# Editing a minibinder against the twinfilin ADF-H domain

The target is an ADF-H domain of twinfilin from Aedes aegypti: GINCPISDPTSQALIDMRRGAYNYLQFRIDLEEEKIHVVNAANIDILKLPSQIPKDHARYHLYLFKHQHEGNHLDSVVFVYSMPGYTCSIRERMMYSSCKGPFSATIEKHGIEITKKIEIDNGEELTEEFIYEELH

The starting design is a 91-residue minibinder: NKAEEKIIKYFVNELKKAREELKKEFPKESPKIDELVEEAIELLIFYVKRFFKENEDNLSEEKIKEIIEEVREYTEPLIFILRDILEKLAQ

All structures and binding outcomes here are computed, and none has been measured at the bench.

The site centres on a target helix bearing the hydrophobic Ile90 and Met94 alongside the basic Arg91 and Arg93. Around them lie the target's Glu34, on a strand, and its Gly1, Ile2, Tyr86 and Asp121, in loops. The binder meets this surface with helices 2 and 3.

## The rim and the central helix

The first mutant is R50K, on helix 2, where the binder's Arg50 forms a salt bridge with target Glu34. The edit is predicted to be harmless but brings no gain, so the starting sequence remains the best design so far. Lys50 keeps the bridge, which suggests that either positive side chain will serve. Elsewhere, binder Glu73 gains a hydrogen bond to the backbone of target Gly1, while binder Leu43 and Lys88 lose target Met94 and Asp121, respectively.

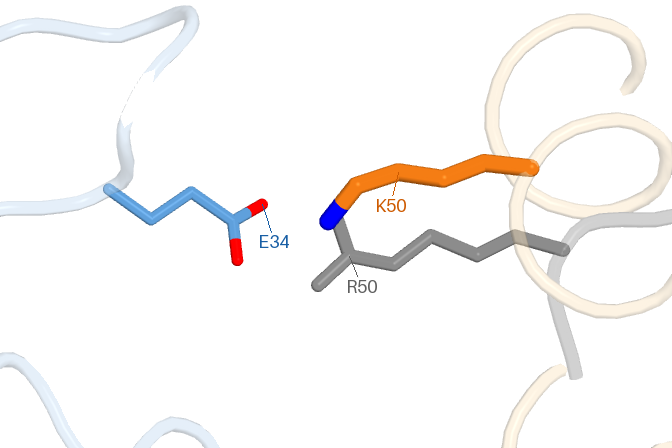
R50K beside target Glu34, with the old side chain in gray, the new in orange and the target in blue. In every panel, a dashed line is a polar contact in that particular model; the description keeps to bonds found in a majority of the models.

L78R replaces a helix 3 leucine that only grazes target Ile90 and Met94. This is predicted to be very harmful, and the binder can no longer be placed reliably. Presumably a long, charged side chain is hard to accommodate beside that hydrophobic pair, though it may also disturb the binder's own packing.

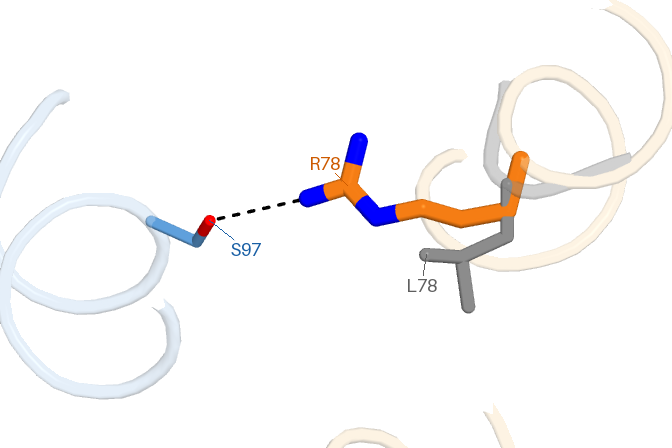
L78R near target Ser97, with the old binder superposed on the new pose.

In P31K, the edited residue is a helix 2 proline with no consistent contact with the target. The prediction is that this is probably harmful. Lys31 finds no lasting partner either. Binder Ile81 picks up target Ile90, while binder Leu43 and Tyr74 let go of target Met94 and Ile2, but these distant shifts offer no clear explanation.

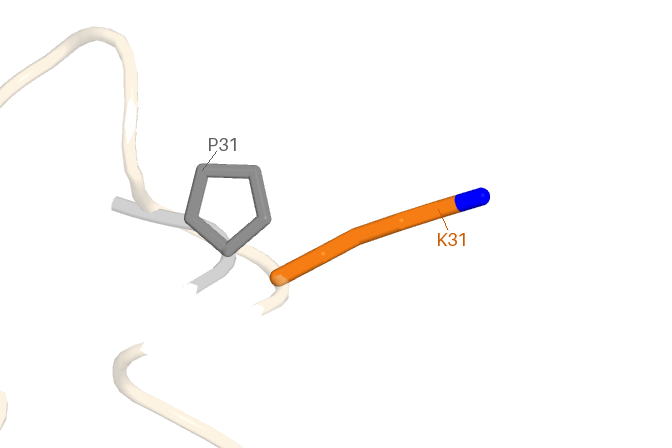
P31K, with no target residue near enough to draw.

Y74M alters the helix 3 tyrosine that rests against target Ile2 and Met94. It is predicted to be neutral and is not kept. Met74 holds on to Met94 alone, while binder Tyr47 takes up Ile2, which may compensate. Binder Glu70 also gains a hydrogen bond to the backbone of target Gly1, and binder Leu89 loses target Tyr86.

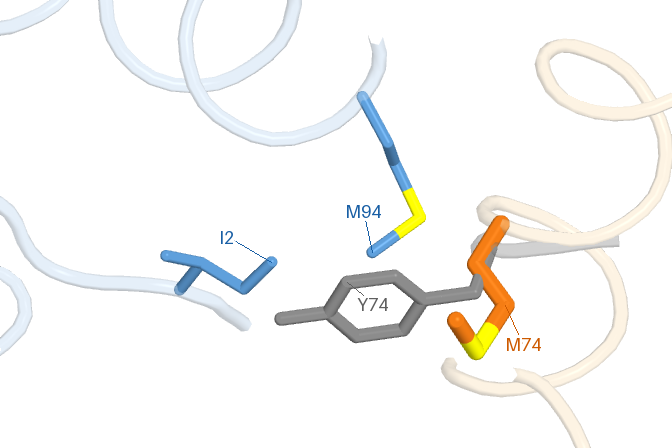
Y74M with target Ile2 and Met94.

On helix 2, L43Y changes a leucine nestled among target Ile90, Arg91 and Met94. The edit is predicted to be severely harmful, leaving no trustworthy binding mode. The likeliest reading is that an aromatic ring is too large for this spot against the target helix.

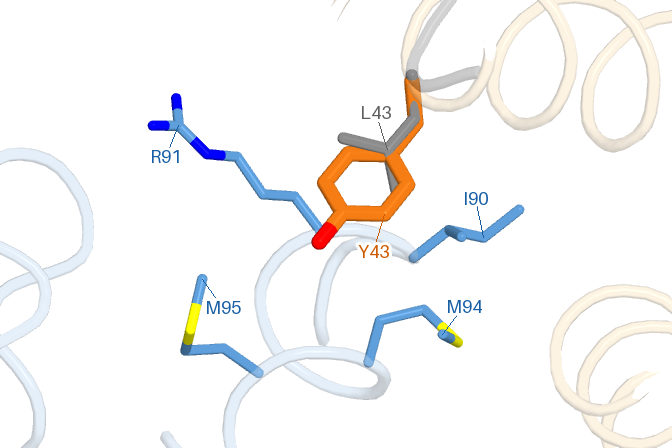
L43Y among target Ile90, Arg91, Met94 and Met95.

## Helix 3 along the target's Arg93 and Tyr86

The binder's Ile85 lies against target Arg93, and I85Q gives it a polar amide. A harmful effect is predicted, with the binder's position now uncertain. Arginine has a hydrocarbon stem beneath its charged tip, and isoleucine may cover that stem better than glutamine does.

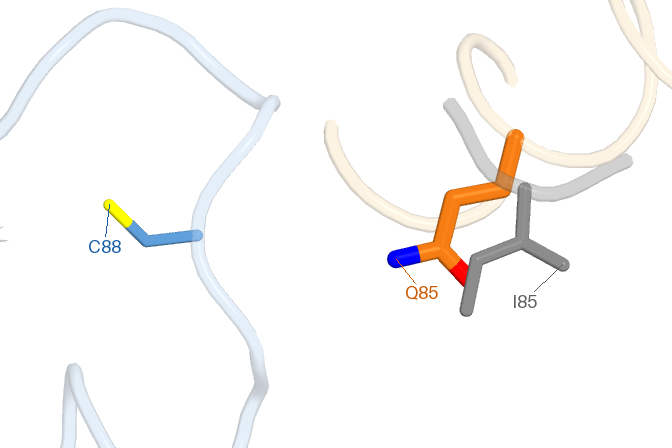
I85Q near target Cys88, with the old binder superposed on the new pose.

E73Y/I85F puts a ring at that same Arg93 contact and another at binder Glu73, which has no stable partner on the target. Together they are predicted to be very harmful, and there is no dependable complex to inspect. Phenylalanine may be too bulky at position 85, but the damage cannot be assigned to either edit alone.

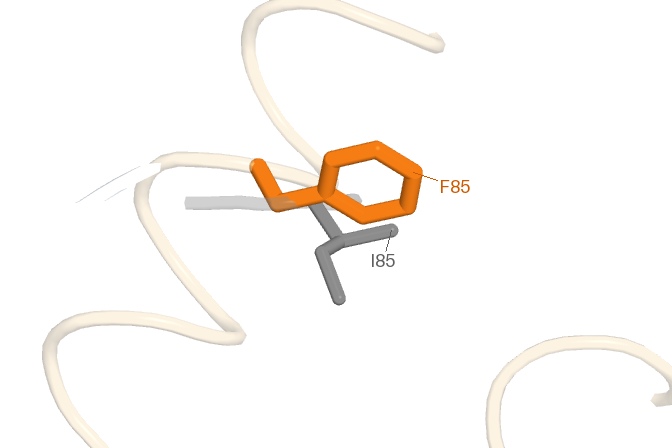
I85F, with the old binder superposed on the new pose and no target residue near enough to draw.

Near the end of helix 3, L89K replaces a leucine that touches target Tyr86. This mutant is predicted to be harmless, with no advantage to carry forward. Lys89 still lies against the ring, plausibly through its methylene groups. Binder Glu70 gains the hydrogen bond to target Gly1 and binder Ile81 reaches target Ile90, while binder Leu43 slips off Ile90 and Met94.

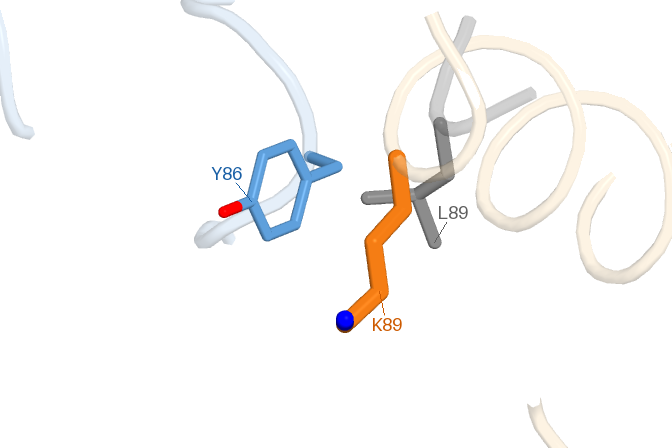
L89K beside target Tyr86.

I81M edits the binder isoleucine that spans target Arg93 and Met94. It is predicted to be harmful, and the docking becomes unreliable. Methionine is also hydrophobic, so the compact, branched shape of isoleucine seems to be what matters.

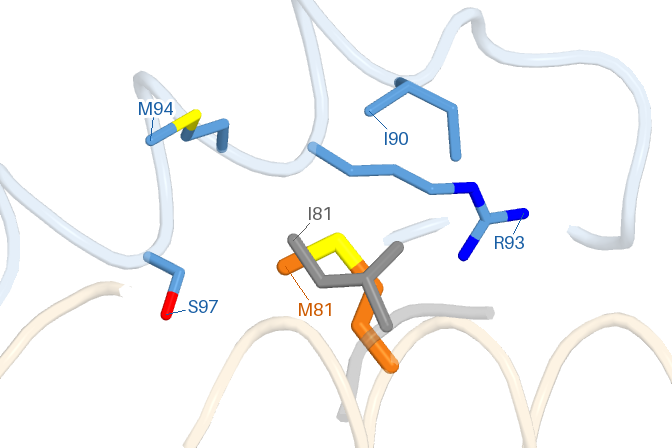
I81M with target Ile90, Arg93, Met94 and Ser97.

## Helix 2 around the target's Arg91

Still working from the starting sequence, L43V shortens the leucine that meets target Ile90, Arg91 and Met94. The change is predicted to be neutral and is set aside. Val43 touches only Arg91, while binder Ile81 gains Ile90. Set beside the tyrosine result, this suggests that the position tolerates losing volume much better than gaining it.

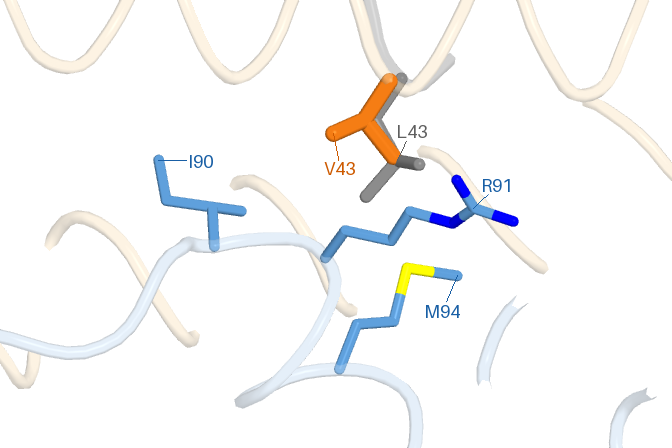
L43V with target Ile90, Arg91 and Met94.

F46E/R50K changes neighbouring turns of helix 2, where Phe46 leans on target Arg91 and Arg50 pairs with target Glu34. The combination is predicted to be helpful and becomes the best design so far. Glu46 now forms a salt bridge with Arg91, and Lys50 preserves the one with Glu34. Binder Glu70 gains the hydrogen bond to target Gly1, while binder Leu43 and Tyr74 lose target Met94 and Ile2. Because R50K alone made no difference, the benefit probably comes from giving Arg91 an opposite charge, although Glu46 is never tested without Lys50.

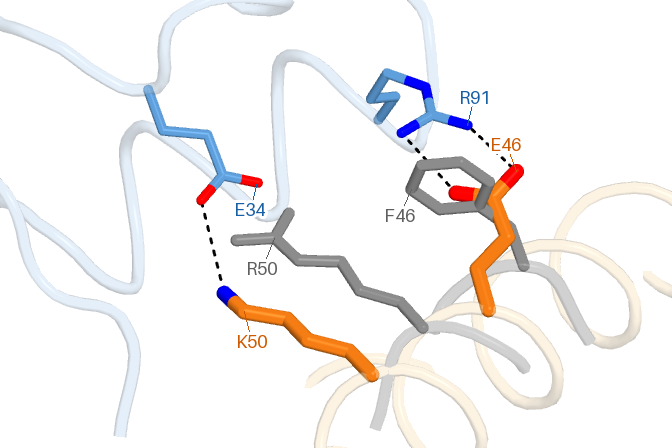
F46E/R50K with target Glu34 and Arg91.

On this new background, L43K/L82Y replaces binder Leu43, which contacts target Ile90 and Arg91, and binder Leu82, which also touches Ile90. The pair is predicted to be highly harmful, and no credible arrangement of the complex emerges. Lysine would bring positive charge close to Arg91, and tyrosine could crowd Ile90. Either or both might be responsible.

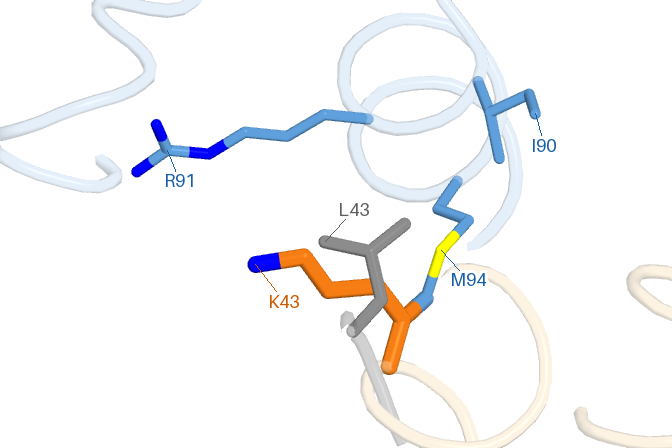
L43K with target Ile90, Arg91 and Met94.

## The target's Tyr86 loop and adjoining helix

L89Y returns to the binder leucine beside target Tyr86. The edit is predicted to be helpful, and it joins F46E/R50K in the best design so far. Tyr89 meets the same partner, with no contacts gained or lost elsewhere. Since leucine and lysine performed alike here, the advantage may lie in the broad, flat surface that one aromatic ring offers another.

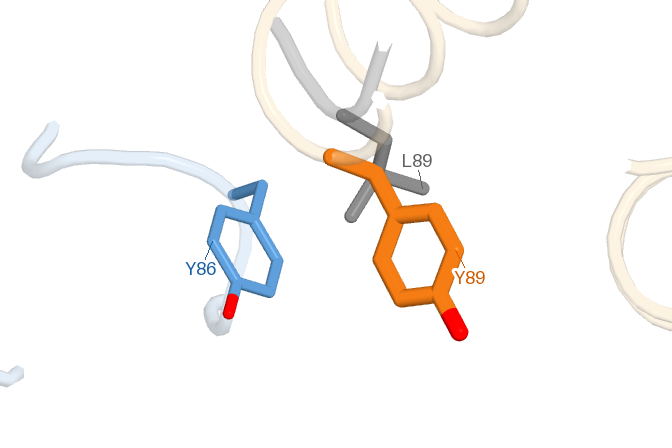
L89Y beside target Tyr86.

L43V is now tried on top of F46E/R50K/L89Y, where the leucine touches target Ile90 and Arg91. This time it is predicted to be slightly helpful, and it is kept. Val43 again contacts only Arg91. Binder Glu39 recovers a hydrogen bond to the backbone of target Ile90 that the starting design had, while binder Asp84 loses a salt bridge with target Arg93. The smaller side chain may let helix 2 settle more comfortably, but the earlier neutral result suggests that this small benefit depends on the surrounding sequence.

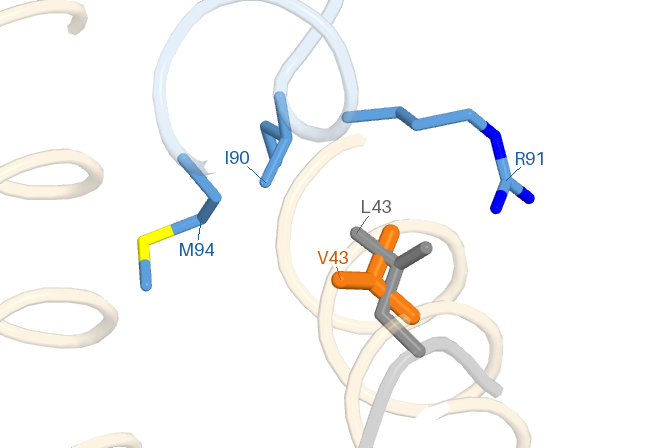
L43V with target Ile90, Arg91 and Met94.

P77L swaps out a helix 3 proline that sits against target Met94. The prediction is that this is harmless but no improvement, so the proline stays. Leu77 keeps the Met94 contact. Binder Lys50 adds packing against target Glu34 and binder Asp84 regains its bridge to target Arg93, while binder Lys88 parts from target Tyr86. Leucine usually suits a helix better than proline, but here either seems to cover Met94 adequately.

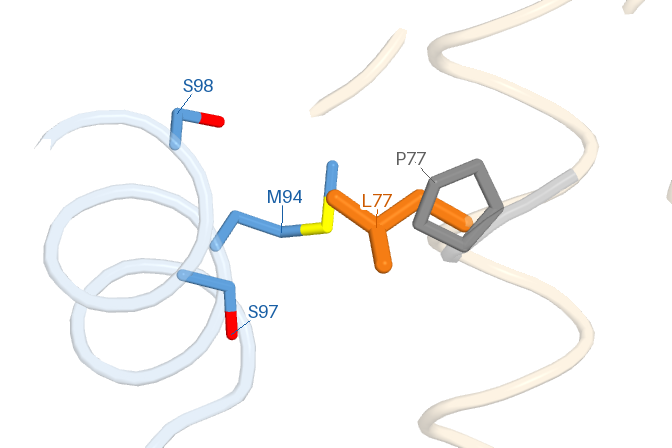
P77L with target Met94, Ser97 and Ser98.

## The whole interface

The best design overall carries L43V/F46E/R50K/L89Y: NKAEEKIIKYFVNELKKAREELKKEFPKESPKIDELVEEAIEVLIEYVKKFFKENEDNLSEEKIKEIIEEVREYTEPLIFILRDILEKYAQ

It is predicted to be far better than the starting design, with moderate confidence in the modelled interface.

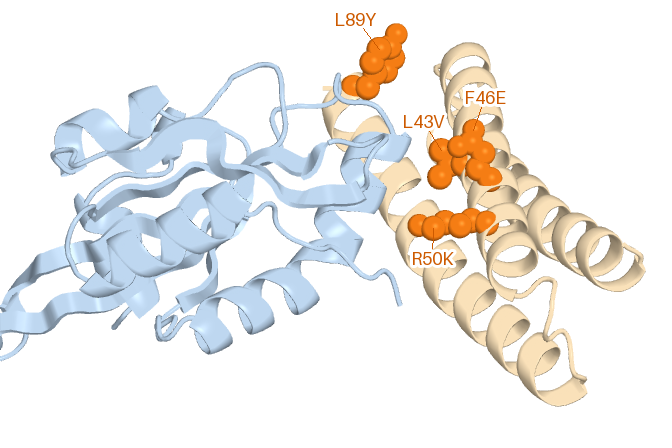
The final complex, with the target in pale blue, the binder in pale orange and the side chains that differ from the start as orange spheres.

The predictions favor a binder that covers the target helix with closely fitting, mostly nonpolar side chains. Binder Leu36 and Glu39 sit against target Ile90, with Glu39 also hydrogen bonding to its backbone. Binder Tyr74, Pro77, Leu78 and Ile81 surround target Met94, and binder Ile81 and Ile85 line target Arg93. Isoleucine is preferred at 81 and 85 over the alternatives tried, whereas 74 accepts methionine and 77 accepts leucine. Position 43 suits a modest aliphatic residue, with valine slightly ahead in the final background.

At the rim, they favor complementary charges and aromatic packing: an acid at binder position 46 for target Arg91, either lysine or arginine at 50 for target Glu34, and tyrosine at 89 for target Tyr86. In the final model, binder Tyr47 also covers target Ile2, and binder Lys88 pairs with target Asp121.

They disfavor a large ring at binder position 43, arginine at 78, methionine at 81 and glutamine at 85, as well as the pairs E73Y/I85F and L43K/L82Y. In these models the centre of the interface leaves little room for added bulk or polarity, and charge is best placed at the edge, where the target offers an opposite one.